The binder covered a patch of a DUF4085 family protein from Pseudomonadota in which acidic side chains lay among aromatic rings, beside a glycine-rich stretch. None of the designs was made or assayed, and all structures and effects on binding are predictions.

Target sequence: MKYFTSEWWGSGCEGADGVFEKYQRYIDSVKDRLPKAALDFNANHTLHDSEVKLIVNDFQKREARLTFHGWDTAFEKKTCYRLTFSNVVLFEQCYPQADYFDTELGDLGYWEWEVVPEGIELRMLFVSSATFRLVFNDFSFKHEALQA

Starting minibinder, 74 residues: MSAEELPRRYREPFEKAARRAIYRAHRQGVPAGEIVTARVEAEGEVYVVELPLEEFARMYREARREIREARREQ

Modelled complex:
């Protein structure tokens, strides 16, 4: 994580205005190189307080698919997000010693997009301090309401 | 309200609710002194917590630390 670090989140998000502003300036500087679906997702949806329910690695297609059970942006409706990453170069899953139970990933807190030489990078930070990092060339998503 | 005024059984539900309220407030650019509202649900009851954003951040930090310490002792 470069903007939304585990240390920053654990501090109670100290200096958040500066962190969000710096991240948004970066995104604005690269928005023409991000997939339209990534911009759409960031504008209209959230992964905050979501749980990872399924990870599928399709090595033949070089595709990763992640299923999240989370919320709409108002945190009123439970929402399923199905994220698809195409032409995956890297999927790294880092699981530190958890401050919760050792087998628990915890809720997703923050995520960051970056344009890199190999394509696009997405980094995810979980409340357990675990991180996921994907590098890929295209992104799409679907969402649907979950029954409460 | 301070974190000490919450019964221990509500600390985990509060930590989660505060985390969400802080995230929403920061995403919307809410100033640190502005009153933020969170609904804390535990054991079939709903408590409404209203505090300045900076107070929520302090209570969240305390609650998170206490939850982590309690889990290490198990």
């Amino acid at each position: 994580m470069k903007y939304f670090t585990s240390e920053w989140w654990g501090s109670g998000c100290e200096g958040a205005d500066g962190v969000f502003e710096k991240y948004q300036r970066y995104i604005d500087s690269v928005k023409d190189r991000l997939p339209k679906a990534a911009l759409d997702f960031n504008a209209n949806h959230t992964l905050h307080d979501s749980e990872v329910k399924l990870i599928v690695n399709d090595f033949q297609k070089r595709e990763a698919r992640l299923t999240f059970h989370g919320w709409d942006t108002a945190f009123e409706k439970k929402t399923c997000y199905r994220l698809t990453f195409s032409n995956v170069v890297l999927f790294e899953q880092c699981y530190p010693q958890a401050d919760y139970f050792d087998t628990e990933l915890g809720d997703l807190g923050y995520w960051e997009w970056e344009v890199v030489p190999e394509g696009i990078e997405l980094r995810m930070l979980f409340v357990s301090s675990a991180t996921f990092r994907l590098v890929f060339n295209d992104f799409s998503f679907k969402h649907e309401a979950l029954q409460a | 309200m301070s974190a000490e005024e919450l019964p221990r059984r509500y600390r985990e539900p509060f930590e989660k609710a505060a985390r969400r309220a802080i995230y929403r407030a920061h995403r919307q650019g809410v100033p640190a002194g502005e009153i933020v509202t969170a609904r804390v649900e535990a054991e079939g009851e709903v408590y409404v917590v209203e505090l300045p954003l900076e107070e929520f951040a302090r209570m969240y930090r305390e609650a998170r630390r206490e939850i982590r310490e309690a889990r290490r002792e198990q």

Helix 2 of the binder presented basic side chains to target Asp49 and Asp107, and rings to target Phe20, His48, Phe75 and Tyr110. Helix 3 ran along target Trp9 to Gly12. Each step was applied to, and compared with, the working design, the best one up to that point.

## Step 1: Glu15Asp

Glu15Asp shortened a helix 2 residue that grazed target Val127. Predicted affinity was lower. The variant could not be placed reliably on the target, so no contact explained the loss.

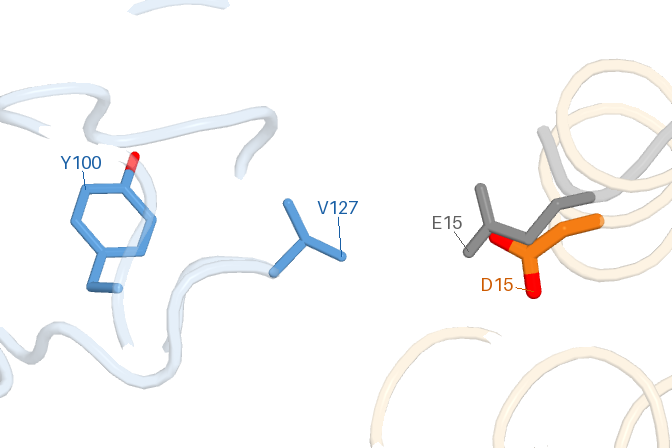
Glu15Asp, with the old side chain gray, the new one orange, and target Tyr100 and Val127 blue. Each close-up shows one of several predicted models, with close polar atoms joined by dashes; the description keeps to bonds found in a majority of the models.

## Step 2: Ile22Met and Ile35Pro

Ile22Met replaced a helix 2 residue resting on target Cys13, while Ile35Pro changed a strand position with no lasting target contact. By the model, the variant was more likely to bind, and it became the working design. Met22 only brushed target Gly12, and Pro35 stayed off the interface. Binder Arg19 gained contact with target Val127, but binder Tyr60 and Arg64 lost hydrogen bonds, leaving the source of the gain unclear.

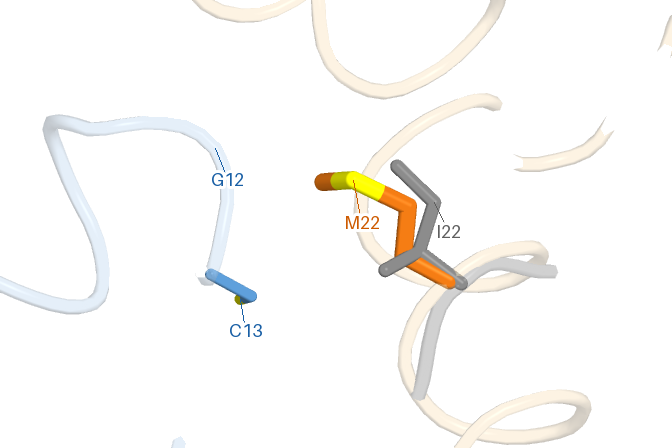
Ile22Met beside target Gly12 and Cys13.

## Step 3: Arg27Phe and Arg71Ala

Arg27Phe removed a hydrogen bond from helix 2 to the backbone of target Asn42, and Arg71Ala truncated a helix 3 residue lying on target Tyr100 and Phe101. Predicted affinity fell. The binder shifted, with Phe27 against target Phe4, Phe20 and Tyr110 and Ala71 out of contact. The new aromatic packing apparently did not repay what was lost.

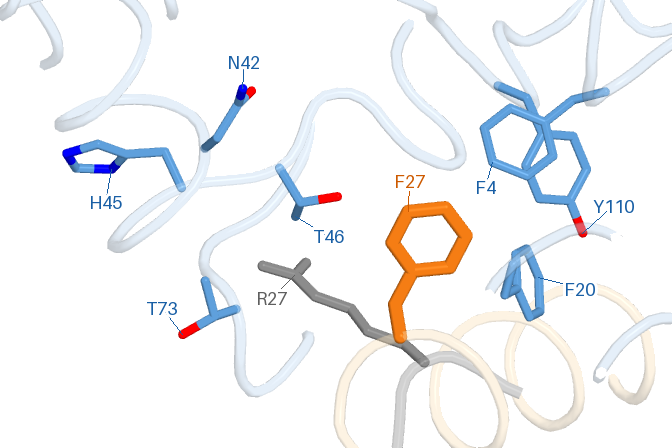
Arg27Phe with target Phe4, Phe20, Asn42 and Tyr110.

## Step 4: Glu15Lys and Arg71His

Glu15Lys reversed a charge that now had no regular target partner, and Arg71His shortened the residue on target Tyr100 and Phe101. The model rated binding far less likely. It found no dependable pose, and neither substitution could be singled out.

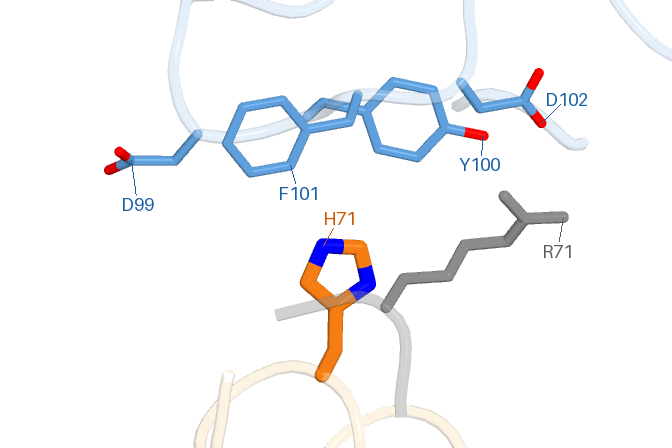
Arg71His near target Asp99, Tyr100 and Phe101.

## Step 5: Lys16Gln

Lys16Gln neutralized a helix 2 residue that formed a salt bridge with target Asp107. The result was lower predicted affinity. Gln16 only skimmed target Asp49 and Asp107, suggesting that this acidic spot needed a positive charge and that polarity alone was insufficient.

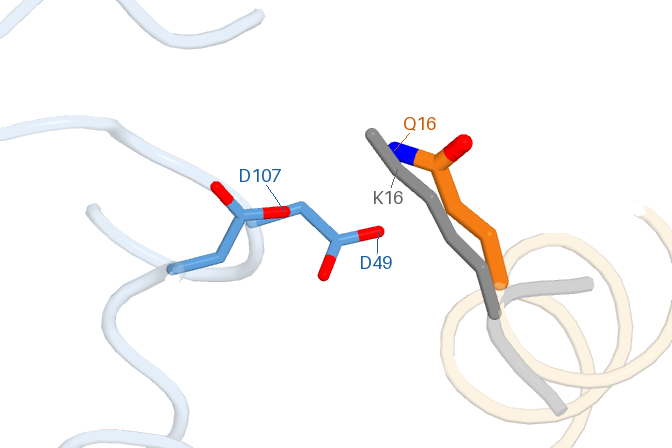
Lys16Gln with target Asp49 and Asp107.

## Step 6: Arg19Tyr and Arg20Lys

Arg19Tyr and Arg20Lys altered neighbours on helix 2. Arg19 had paired with target Asp49 and Asp107 and touched Trp9 and Val127; Arg20 had paired with target Asp49 and leaned on Phe75. Predicted affinity was much lower. No reliable pose emerged, although removing a positive charge beside the aspartates was a plausible cause.

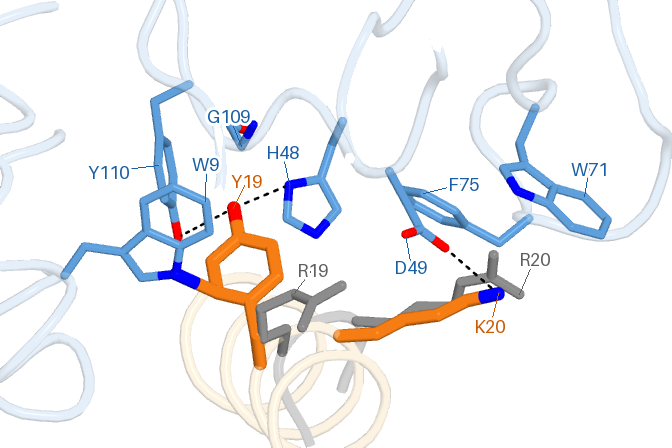
Arg19Tyr and Arg20Lys with target Trp9, Asp49 and Phe75.

## Step 7: Arg20Phe

Arg20Phe put a ring in place of the arginine that engaged target Asp49 and Phe75. Binding was far less likely, by the model. Phe20 of the binder still met target Phe75, but the salt bridge disappeared, as did binder Arg24's contact with that ring. Aromatic packing probably could not substitute for the charge pair.

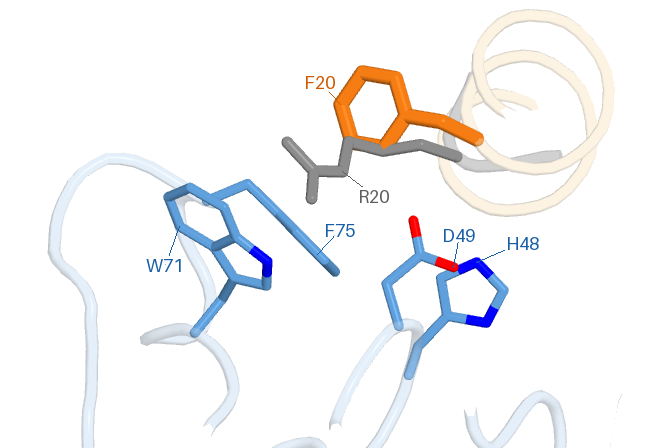
Arg20Phe with target Asp49, Trp71 and Phe75.

## Step 8: Met22Leu and Arg64Asn

Met22Leu changed the residue brushing target Gly12, and Arg64Asn shortened a helix 3 side chain lying on target Gly10. Predicted affinity dropped. Leu22 made no lasting contact, and Asn64 scarcely reached target Gly10 and Gly12. The binder moved and its Lys16 and Arg19 lost their salt bridges to target Asp107, which may explain the decline.

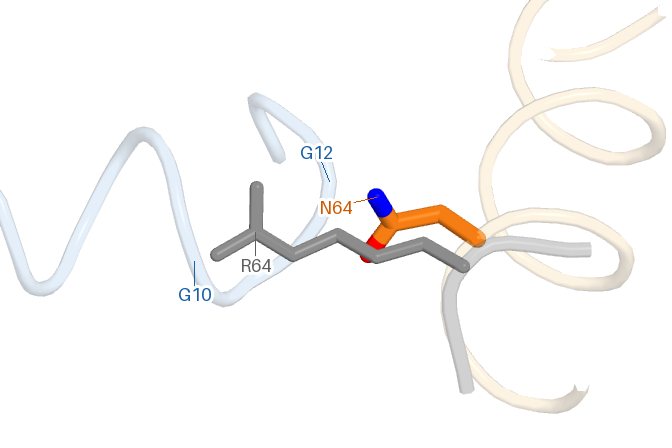
Arg64Asn near target Gly10 and Gly12, with the old binder overlaid on the new pose.

## Step 9: Tyr60Phe and Arg71Leu

Tyr60Phe removed the hydroxyl from a helix 3 ring covering target Gly10 and Gly12, while Arg71Leu replaced the residue on target Tyr100 and Phe101. The model judged this variant less likely to bind. Phe60 settled against target Trp9 and Leu71 lost touch with the target, so either substitution could have been responsible.

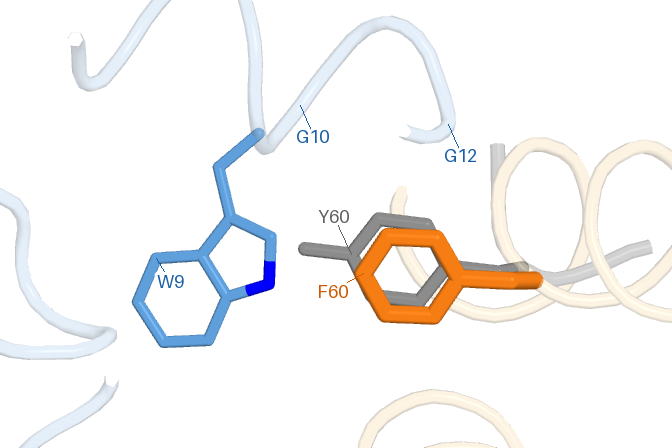
Tyr60Phe with target Trp9, Gly10 and Gly12.

## Step 10: Arg64Thr

Arg64Thr alone replaced the arginine resting on target Gly10. Predicted affinity fell sharply. Thr64 held no stable contact: it was probably too short to reach, and its branching near the backbone may also have suited the helix poorly.

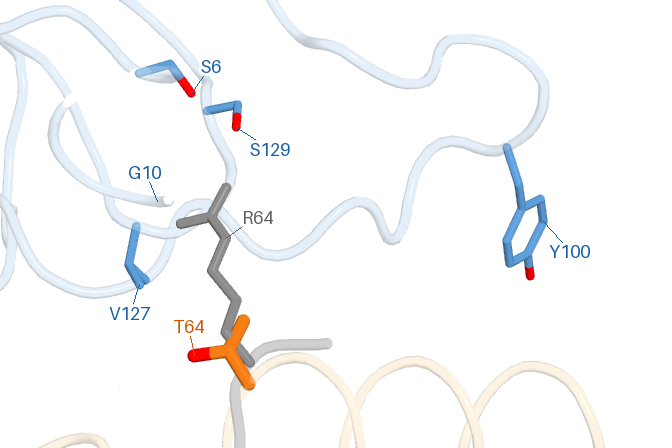
Arg64Thr with target Gly10, Tyr100 and Val127.

## Step 11: Glu15Phe and Arg71Leu

Glu15Phe added a ring at a position lacking a target partner, and Arg71Leu again replaced the arginine on target Tyr100 and Phe101. By the model, binding became much less likely. Phe15 reached target Tyr100 and Leu71 touched Phe101, but binder Lys16 lost its bridge to target Asp107. The hydrophobic contacts may have come at the expense of that pairing.

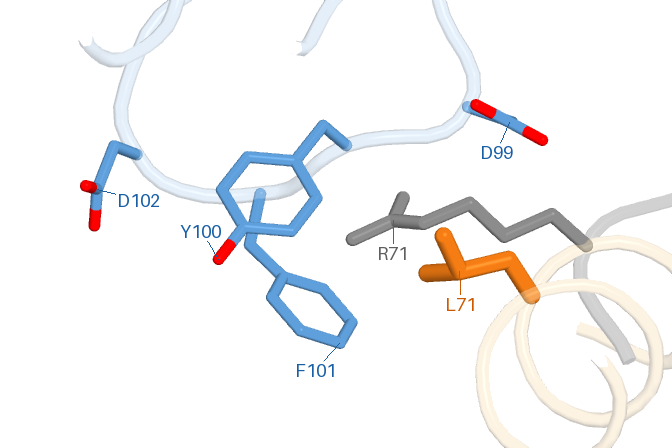
Arg71Leu near target Asp99, Tyr100 and Phe101.

## Step 12: Pro7Leu

Pro7Leu changed a helix 1 residue outside the interface. Predicted affinity was higher, and the substitution joined Met22 and Pro35 in the working design. Leu7 also stayed clear of the target, but binder Tyr60 and Arg64 regained hydrogen bonds to target Trp9 and the Val127 backbone, respectively. The effect was presumably indirect, perhaps because leucine supports a helix better than proline.

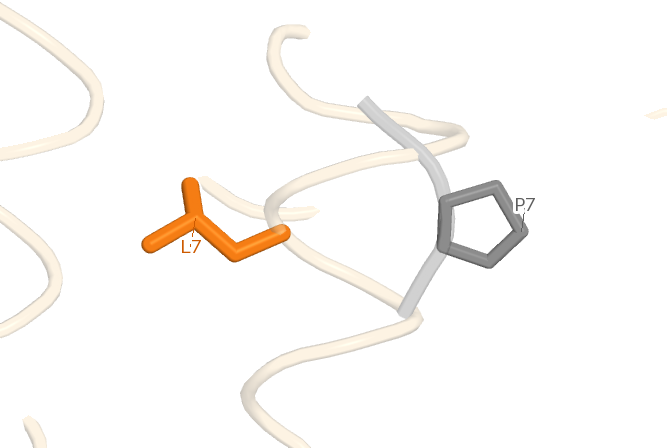
Pro7Leu, with the old binder overlaid on the new pose and no target residue near enough to draw.

## Step 13: His26Phe

His26Phe exchanged the helix 2 ring nestled against target Cys13, Ala16 and Phe20. The variant had lower predicted affinity. Phe26 touched the same residues, so the contacts gave no explanation; histidine's smaller size or polarity may have fitted better.

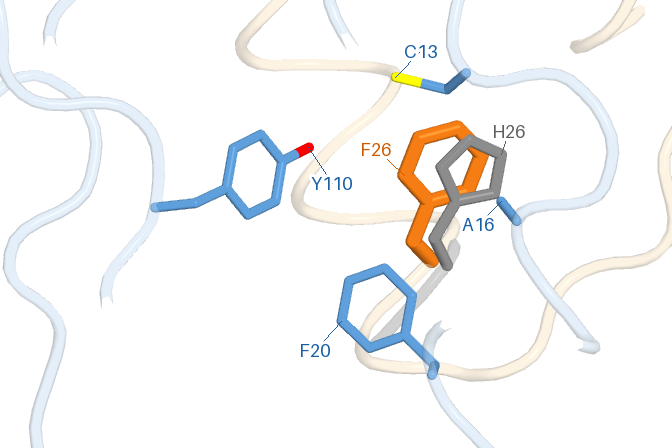
His26Phe with target Cys13, Ala16 and Phe20.

## Step 14: His26Arg and Tyr60His

His26Arg replaced that same ring, and Tyr60His changed a residue that hydrogen-bonded to target Trp9 and lay against Trp9 and Gly12. The model found binding far less likely. No trustworthy pose resulted, though a long, charged arginine may have been ill suited to the largely nonpolar site around target Ala16.

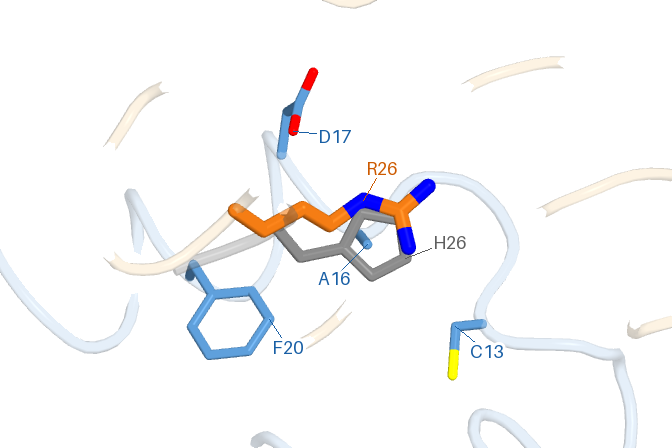
His26Arg with target Cys13, Ala16, Asp17 and Phe20.

## Step 15: Tyr23Ile and Arg61Asn

Tyr23Ile removed a helix 2 ring that hydrogen-bonded to target Thr46 and sat among His48, Phe75 and Tyr110. Arg61Asn shortened a helix 3 residue that covered target Ser11 and Gly12 and bonded to the Ser11 backbone. Predicted affinity was far lower. In a shifted pose, Ile23 retained target His48 and Phe75, and Asn61 only Gly12. The lost hydrogen bonds and reduced packing probably both mattered.

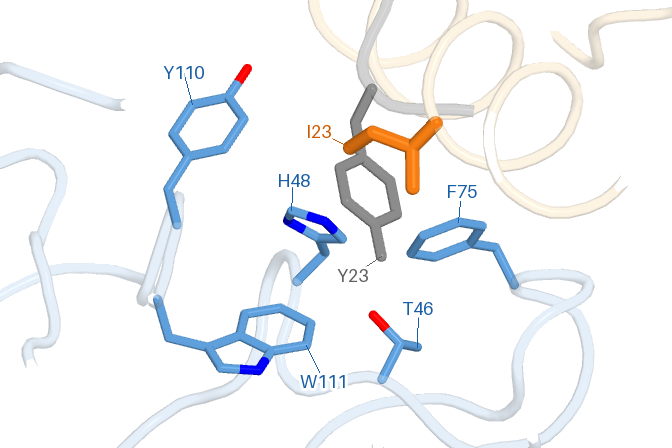
Tyr23Ile with target Thr46, His48, Phe75 and Tyr110.

## Step 16: Arg27Ala and Arg61Ile

Arg27Ala and Arg61Ile replaced arginines that hydrogen-bonded to the target backbone at Asn42 and Ser11, respectively. The pair left the design much less likely to bind, by the model. Ala27 hardly reached target Phe20, while Ile61 still covered Ser11 and Gly12. Neither side chain could donate a hydrogen bond, a likely cost, and binder Lys16 and Tyr23 also lost their polar links to target Asp107 and Thr46.

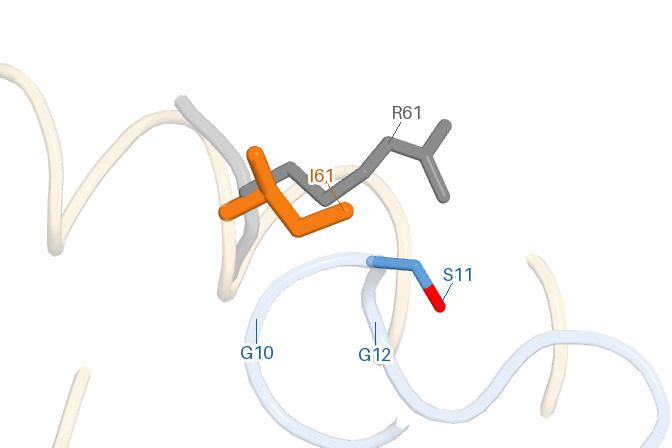
Arg61Ile with target Gly10, Ser11 and Gly12.

## Step 17: Ala18Val and Arg65Glu

Ala18Val in helix 2 and Arg65Glu in helix 3 changed residues with no persistent target contact. Predicted affinity rose, and both were kept. Neither new residue engaged the target. Binder Arg71 gained a salt bridge to target Asp99, while binder Arg19 gained contact with target Val127 but lost its bridges to Asp49 and Asp107. These mixed changes did not account for the improvement.

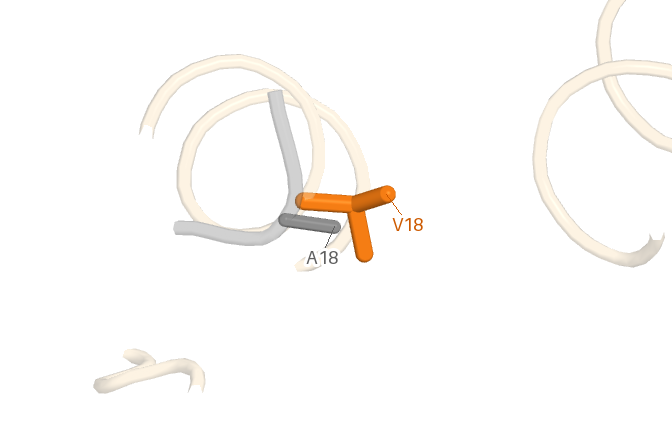
Ala18Val, with no target residue close enough to show.

## The final design

The best design carried Pro7Leu, Ala18Val, Ile22Met, Ile35Pro and Arg65Glu. Its predicted affinity was far higher than that of the start, and its interface was modelled with confidence.

Final sequence: MSAEELLRRYREPFEKAVRRAMYRAHRQGVPAGEPVTARVEAEGEVYVVELPLEEFARMYREAREEIREARREQ

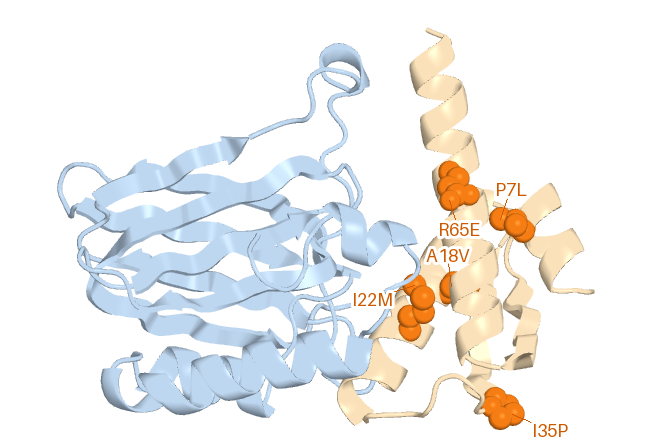
The final complex, with the target pale blue, the binder pale orange and the substituted side chains as orange spheres.

## What the target wants from a binder

The predictions favored positive charges at binder positions 16 and 20, facing target Asp107 and Asp49, and histidine over phenylalanine at 26. They also favored arginine at 64, although it held no steady contact in the final model. Each of these preferences was isolated by a single substitution.

Paired substitutions gave less direct support for binder Arg19 on target Trp9 and Val127, binder Tyr23 among the target's rings and bonded to Thr46, and binder Arg27, Tyr60, Arg61 and Arg71. Shortening interface arginines or trading them for hydrophobic residues was disfavored, even where new packing appeared. Of the retained substitutions only Met22 touched the target, at Gly12 and Cys13, so the predictions favored preserving the charged and aromatic face while varying residues outside it.